This site on a HIT family protein posed a problem of mixed chemistry. Isoleucines and prolines lay beside glutamates, a lysine and exposed loop backbone, so a binder had to accommodate oily and charged groups within a short distance of each other. The binder was a helical miniprotein of 91 residues.

Target sequence: MSTIFSKIIAGEIPGQFVWADDVCVVMATIEPVRPGHVMVVPRAEVAKFNEVDAGDFGHMMRVAQIVASAQEKAFGVPRAVVAILGFEVPHTHVHVIPAESEEAARFSDAVAAPAEEIAAAMDKLRAALIETGYADQVAAAR

Starting binder: SDLFDEVYRLLARDLPPEDAAQLVAIIYFMHIRAVKRGAGEAGLNAVKEEVKALVREYVRAGRLSREVVEQVDRLLDEIFEAAKREARRRQ

Predicted complex (target, then binder):
Amino acid sequence: MSTIFSKIIAGEIPGQFVWADDVCVVMATIEPVRPGHVMVVPRAEVAKFNEVDAGDFGHMMRVAQIVASAQEKAFGVPRAVVAILGFEVPHTHVHVIPAESEEAARFSDAVAAPAEEIAAAMDKLRAALIETGYADQVAAAR
Amino acid sequence: SDLFDEVYRLLARDLPPEDAAQLVAIIYFMHIRAVKRGAGEAGLNAVKEEVKALVREYVRAGRLSREVVEQVDRLLDEIFEAAKREARRRQ
Repeated sequence: MSTIFSKIIAGEIPGQFVWADDVCVVMATIEPVRPGHVMVVPRAEVAKFNEVDAGDFGHMMRVAQIVASAQEKAFGVPRAVVAILGFEVPHTHVHVIPAESEEAARFSDAVAAPAEEIAAAMDKLRAALIETGYADQVAAAR
Repeated sequence: SDLFDEVYRLLARDLPPEDAAQLVAIIYFMHIRAVKRGAGEAGLNAVKEEVKALVREYVRAGRLSREVVEQVDRLLDEIFEAAKREARRRQ
């Protein structure tokens, strides 16, 4: 049985992606804590982050760094918050959240957003990823 | 294929794909949150009824047909019955 993230990655259920490569994707969450909140998700379905292949995990964290820089540019925020939880979906996902303050780590603030608002935020993030040199990975995400 | 895949496909008969994907994800998270909280049978039934009520609002809004919702209701019964079986095993 595959997770909802595996179904989205496989195209069985639509998702909004800003990055794809051989190891992982970066996709929107339907319940953003802040506009531009995304998740770095490995293609391999591994429930706990500390059980992901070490090379894959290192790559995912490099992608998280790149995404964080693009979020600062796209959303005019001073930082990103990075968090790994994993109590709901048993598929590793690294949250990367544009942040004005530590309150962006408050997951109880997550609210379902209209698909159009999420899409607009993803367009801004894609543009910033392209401007910072990652057009190929954005193009692969379609 | 997974029952949530089937829920998505039913919803997508009437809803744009992005809206169907969003609704199935909401349903999935309502379900998994109840399971992870350790809800018993009564709690799982209450969440199932909340999910069905959410889907019925789409009928009232004219966004889903009654035929689609009837099929979704049957899948929701299956999904929550599986959750109730798992809850009984843990006891």

All structures and binding outcomes here were predicted from modeled complexes, not measured. Each trial made one or more swaps in the baseline, the best binder up to that point.

## Trial 1: Phe29Glu

Phe29, on binder helix 2, rested against target Val89. Modeling suggested that Phe29Glu cost a great deal of affinity. The variant could not be placed reliably, but a carboxylate was probably a poor substitute for a ring beside valine, especially with target glutamates nearby.

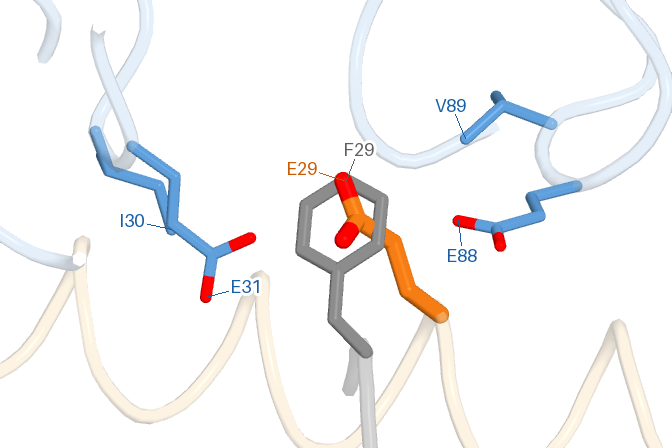
Phe29Glu near target Ile30, Glu31, Glu88 and Val89, with the old side chain gray, the new one orange and target residues blue. Each close-up shows one of several predicted models, with close polar atoms joined by dashes; a bond that most other predictions lack is treated as absent in the text.

## Trial 2: Ala25Trp and Arg33Lys

On helix 2, Ala25 touched target Ile30, while Arg33 formed salt bridges to target Glu31 and Glu88. Under these swaps, predicted affinity fell. No dependable structure emerged. Tryptophan may have been too bulky, or lysine less able to span the acids.

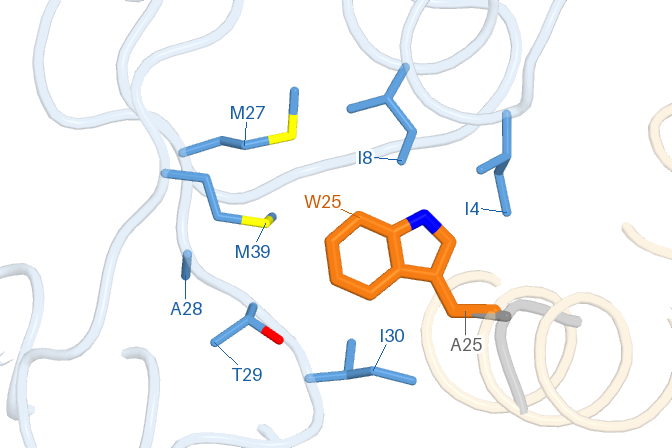
Ala25Trp among target Ile4, Ile8, Met27, Ile30 and Met39.

## Trial 3: Ile32Ala

Ile32, also on helix 2, leaned on target Glu88. With Ile32Ala, the binder likely ranked below the baseline. Its placement was uncertain, so lost packing from the shorter side chain was only a plausible explanation.

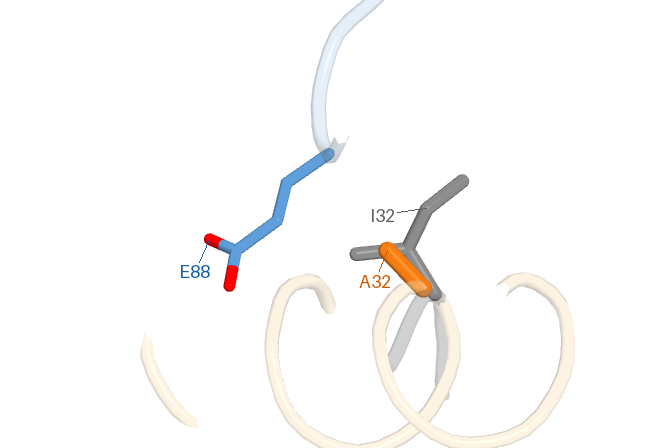
Ile32Ala beside target Glu88.

## Trial 4: Asp5Val

Asp5, on helix 1, touched target Lys7 and sat near the like charge of target Glu12. The Asp5Val form was predicted to grip far more tightly and became the baseline. Valine contacted target Lys7, Glu12 and Ile13, probably relieving repulsion while covering nonpolar surface, including the carbon stems of the charged residues.

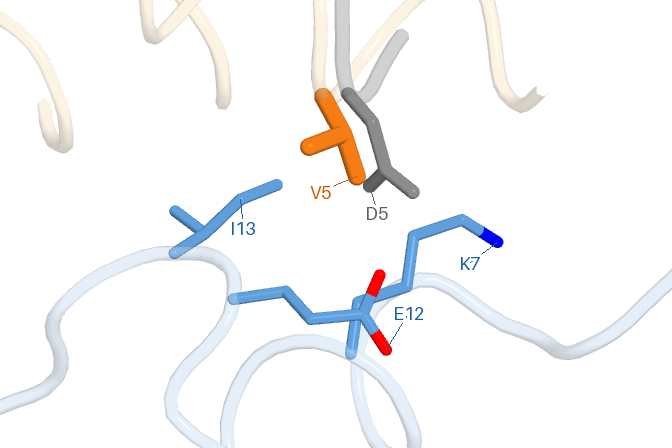
Asp5Val with target Lys7, Glu12 and Ile13.

## Trial 5: Glu18Met

Glu18, early in helix 2, had no lasting contact with the target. Computed affinity improved with Glu18Met, and the swap was kept. Methionine lay across target Pro14, Gly15, Gln16 and Ala115. The gain could have come from this flexible packing, from removing a charge near an acidic target, or both.

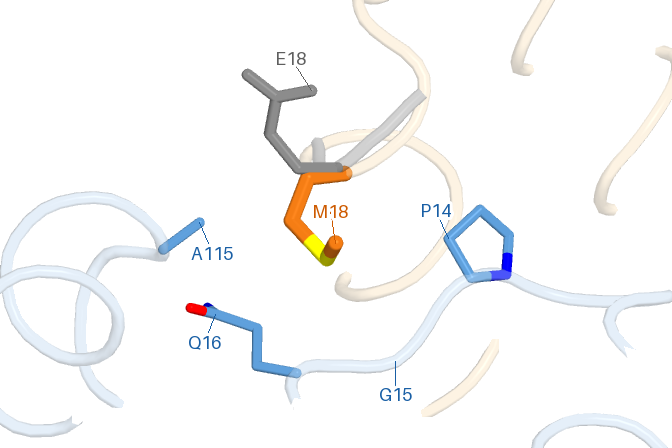
Glu18Met with target Pro14, Gly15, Gln16 and Ala115.

## Trial 6: Gln22Glu

Gln22, on helix 2, touched target Ile30 and Ala115 and hydrogen-bonded to the backbone of Ala113 and Ala115. For Gln22Glu, predicted binding persisted about unchanged, and the baseline stayed. Glutamate kept the Ile30 contact and the Ala115 bond, suggesting that the bond to Ala113 was dispensable.

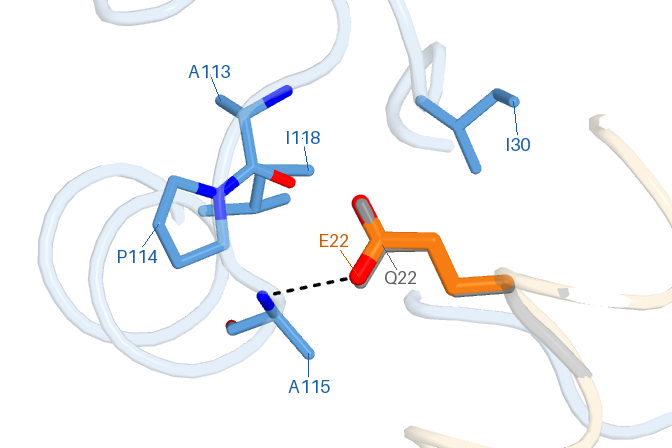
Gln22Glu near target Ile30, Ala113 and Ala115.

## Trial 7: Ala25Ile and Ile26Arg

Ala25 met target Ile30, and its neighbor Ile26 grazed target Ile30 and Ala112. Modeling suggested that the binder gained affinity, and both swaps were carried forward. Ile25 reached target Ile8, Ile13 and Ile30, while Arg26 settled against Ile30. Better filling of this isoleucine cluster seemed a likely reason, though the trial did not separate the swaps.

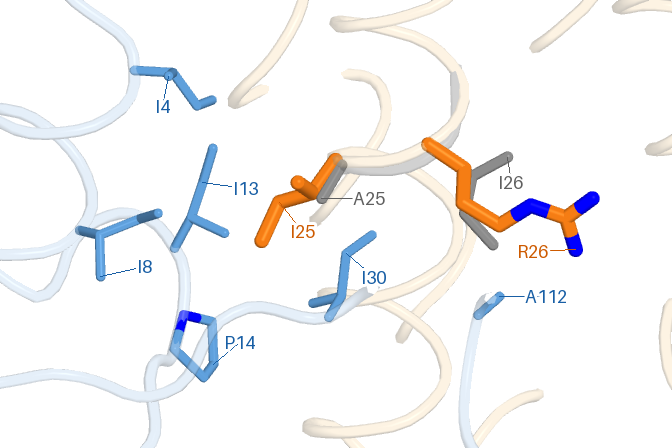
Ala25Ile and Ile26Arg with target Ile8, Ile13, Ile30 and Ala112.

## Trial 8: Phe4Met

Phe4, on helix 1, only brushed target Ile13. Under Phe4Met, computed affinity hardly moved, and the swap was dropped. Methionine made no consistent contact, as might be expected at the margin of the interface.

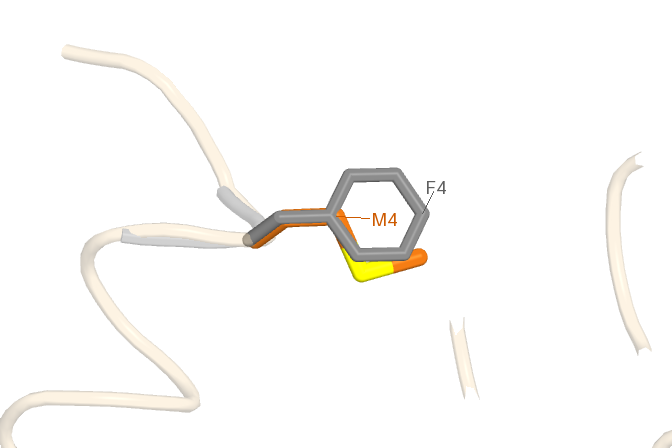
Phe4Met, with no target residue close enough to draw.

## Trial 9: Arg26Met

Arg26 lay against target Ile30. With Arg26Met, the binder likely ranked alongside the baseline, which kept its arginine. Methionine only skimmed target Ile30 and Ala112. This tolerance pointed indirectly to Ile25 as the main contributor in trial 7.

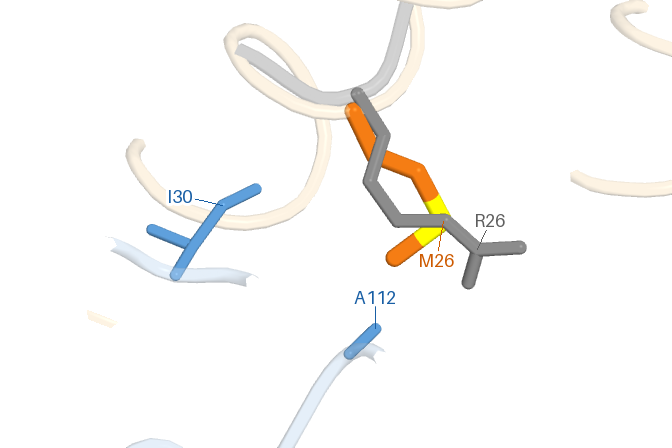
Arg26Met near target Ile30 and Ala112.

## Trial 10: Arg85Glu

Arg85, on helix 4, did not engage the target. The Arg85Glu form was predicted to hold about as tightly and was not adopted. Glutamate found no partner either, so the charge reversal was presumably too remote to matter.

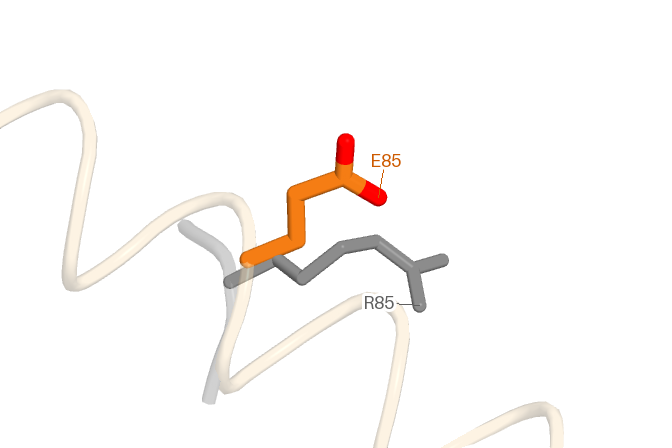
Arg85Glu, with no target residue within drawing range.

## Trial 11: Val5Asp and Met18Leu

Val5 contacted target Lys7, Glu12 and Ile13, and Met18 spanned target Pro14 through Gln16 and Ala115. Modeled affinity diminished with this pair. Aspartate again approached Glu12, and leucine reached only Pro14 and Gln16. Undoing trial 4 probably explained much of the loss, leaving leucine's own effect unknown.

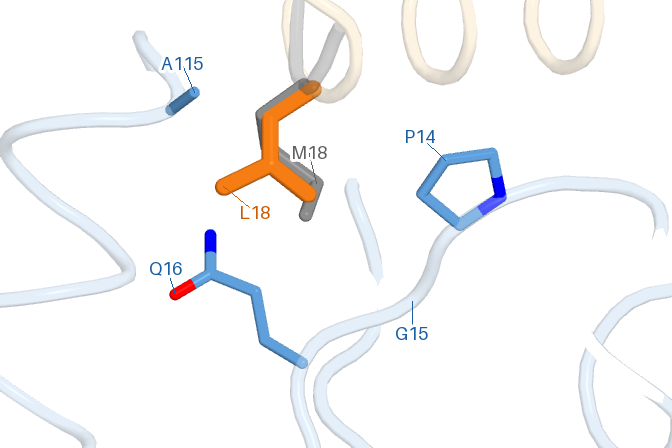
Met18Leu with target Pro14, Gly15, Gln16 and Ala115.

## Trial 12: Met18Gln and Tyr28Ile

Met18 covered that same patch, and Tyr28, on helix 2, touched target Ile4. Predicted binding remained about level, and neither swap was kept. Gln18 merely grazed target Ala115, while Ile28 still met Ile4. Binder Ile25 lost target Ile8, but binder Lys36 gained a hydrogen bond to the backbone of target Phe87. Either these changes offset each other, or methionine's packing was not essential.

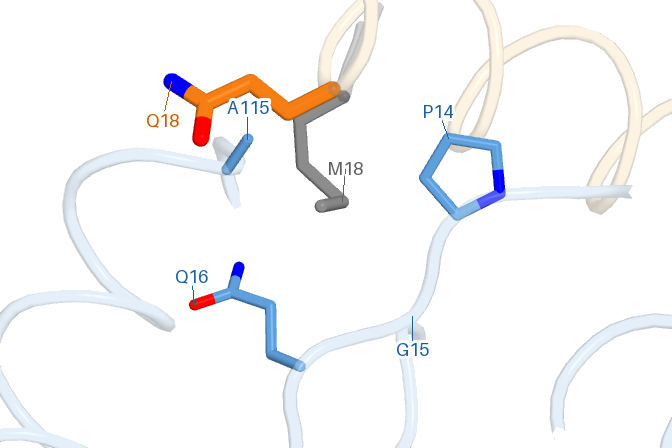
Met18Gln with target Pro14, Gly15, Gln16 and Ala115.

## Trial 13: Tyr28Arg and Ile32Tyr

Tyr28 rested on target Ile4, and Ile32 by now only brushed target Glu88. Modeling suggested a large loss of affinity. Tyr32 hydrogen-bonded to the backbone of target Phe87 and Glu88, but Arg28 disengaged. Binder Ile25 lost target Ile8 and Ile13, and binder Met18 lost target Ala115. The new bonds apparently could not repay the lost nonpolar packing, though neither swap was tested alone.

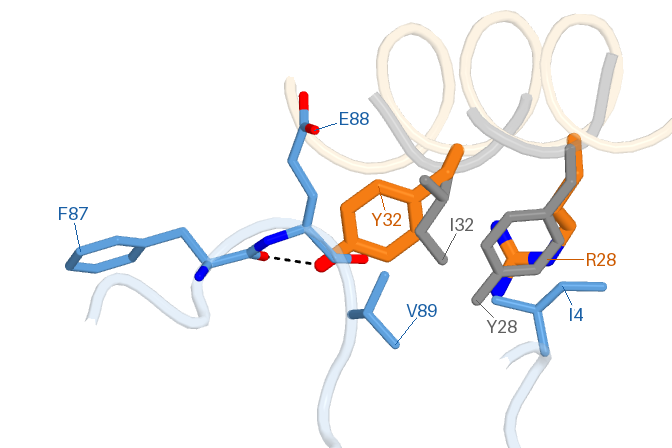
Tyr28Arg and Ile32Tyr with target Ile4, Phe87, Glu88 and Val89.

## Trial 14: Gln22Asn

Gln22 touched target Ile30 and Ala115 and bonded to the Ala113 backbone. Under Gln22Asn, expected affinity stayed much the same, as did the choice of baseline. The shorter amide kept only Ile30, and binder Met18 lost Ala115, suggesting that these contacts around Ala115 contributed little.

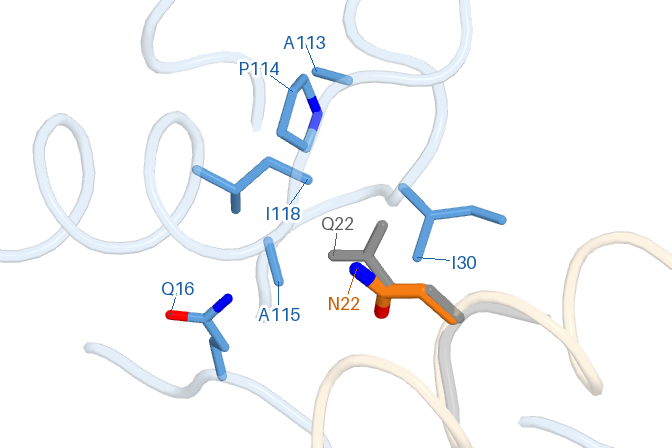
Gln22Asn near target Ile30, Ala113 and Ala115.

## Trial 15: Tyr28Gly

Tyr28, the partner of target Ile4, was next changed alone. With Tyr28Gly, the binder likely ranked below the baseline. Glycine made no stable contact, and binder Ile25 lost target Ile13, although binder Phe29 gained target Glu88. Removing the side chain probably uncovered nonpolar surface and may have loosened the helix.

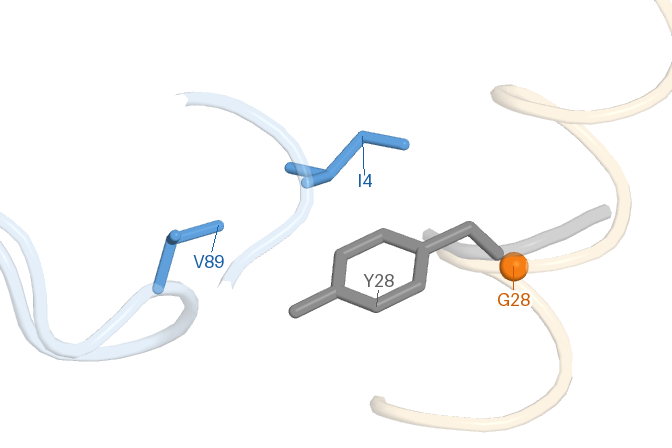
Tyr28Gly near target Ile4 and Val89.

## Trial 16: Ile25Thr and Lys36Glu

Ile25 bridged target Ile8, Ile13 and Ile30, while Lys36, farther along helix 2, lay against target Glu88. This form was predicted to grip less tightly. Thr25 kept only Ile30, and Glu36 scarcely reached target Phe87 and Glu88. Binder Gln22 gained a backbone bond to target Ala115, and binder Tyr28 met target Val89. Reduced packing at 25, an acid near Glu88, or both probably outweighed those additions.

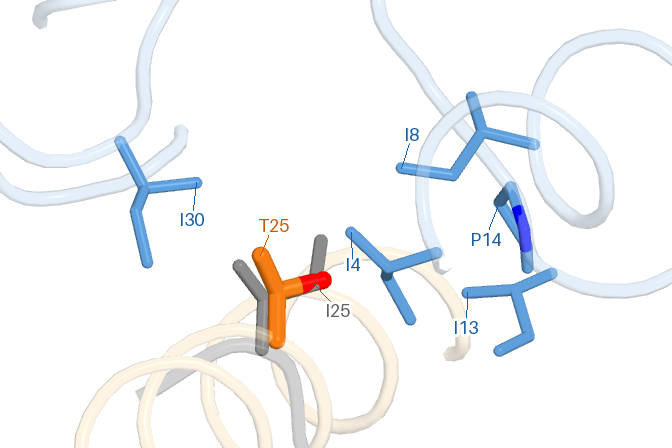
Ile25Thr among target Ile8, Ile13 and Ile30.

## Trial 17: Tyr8His and Arg33Phe

Tyr8, on helix 1, covered target Ile13 and Pro14, and Arg33 paired with target Glu31 and Glu88. Computed affinity declined with these swaps. His8 retained only Pro14, while Phe33 touched Glu88 but could form no salt bridge. Either loss could have been responsible.

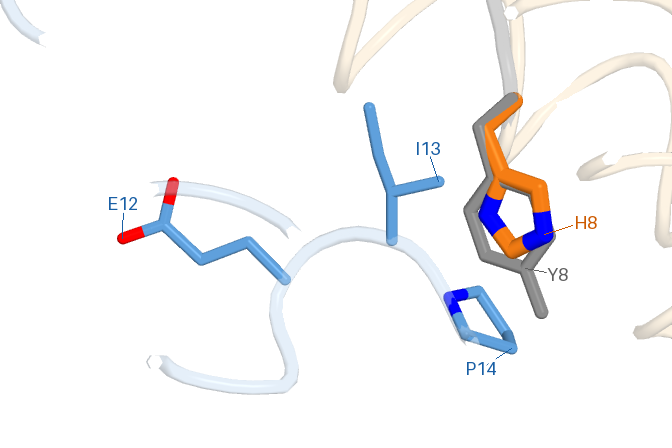
Tyr8His with target Glu12, Ile13 and Pro14.

## Trial 18: Ala21Gly and Gln22Arg

Ala21, on helix 2, sat against target Pro14, and Gln22 engaged target Ile30, Ala113 and Ala115. Predicted binding was essentially unchanged, so the baseline stood. Gly21 grazed target Ile13 and Pro14, while Arg22 kept the Ala113 bond and Ala115 contact. Binder Met18 lost Ala115, but binder Asp19 no longer approached target Glu116, so relieved repulsion may have balanced lost packing.

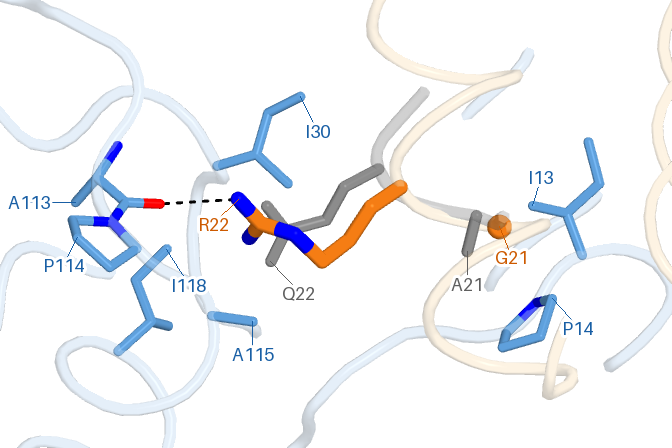
Ala21Gly and Gln22Arg near target Ile13, Pro14, Ala113 and Ala115.

## Trial 19: Ala21Gly and Gln22Asp

Ala21 and Gln22 began with the same contacts as in the previous trial. Modeling suggested that the binder roughly retained its affinity, and neither swap was adopted. Asp22 touched only target Ile30, while binder Gly21, Met18 and Asp19 behaved as in trial 18. Position 22 apparently tolerated either charge.

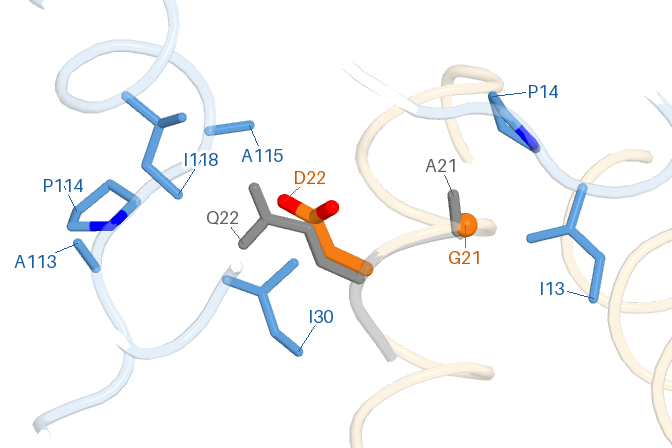
Ala21Gly and Gln22Asp near target Ile13, Pro14, Ile30 and Ala115.

## The final design

The best design came from trial 7 and carried Asp5Val, Glu18Met, Ala25Ile and Ile26Arg. It was predicted to bind far better than the start, with a confidently modeled interface.

Final binder: SDLFVEVYRLLARDLPPMDAAQLVIRIYFMHIRAVKRGAGEAGLNAVKEEVKALVREYVRAGRLSREVVEQVDRLLDEIFEAAKREARRRQ

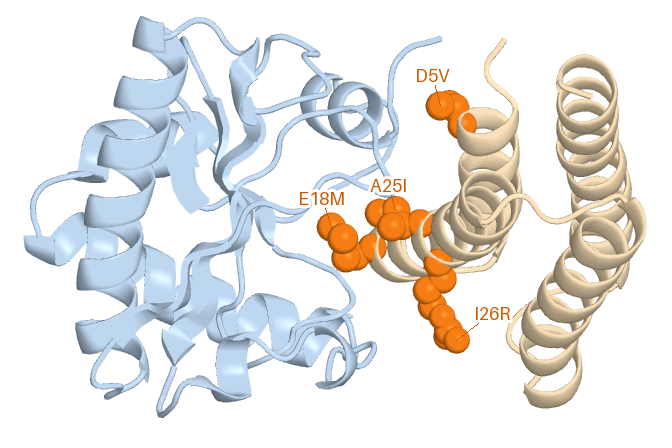
The final complex, with the target pale blue, the binder pale orange and side chains that differ from the start as orange spheres.

## What this target wanted

The predictions favored nonpolar cover for the target's isoleucines and Pro14. The clearest preference was valine over aspartate at binder position 5, beside target Glu12. They also favored phenylalanine at 29, a substantial uncharged side chain such as tyrosine or isoleucine at 28, isoleucine over alanine at 32, and methionine over glutamate at 18. Paired swaps gave less direct support for isoleucine at 25, tyrosine at 8, and Arg33 and Lys36 facing the target's acidic patch around Glu88.

Binder positions 4, 22, 26 and 85 tolerated the substitutions tried, even where hydrogen bonds disappeared. The models argued against acids at 5, 18 and 29 and glycine at 28, and more tentatively against tryptophan or threonine at 25 and trading nonpolar packing around 28 for new hydrogen bonds.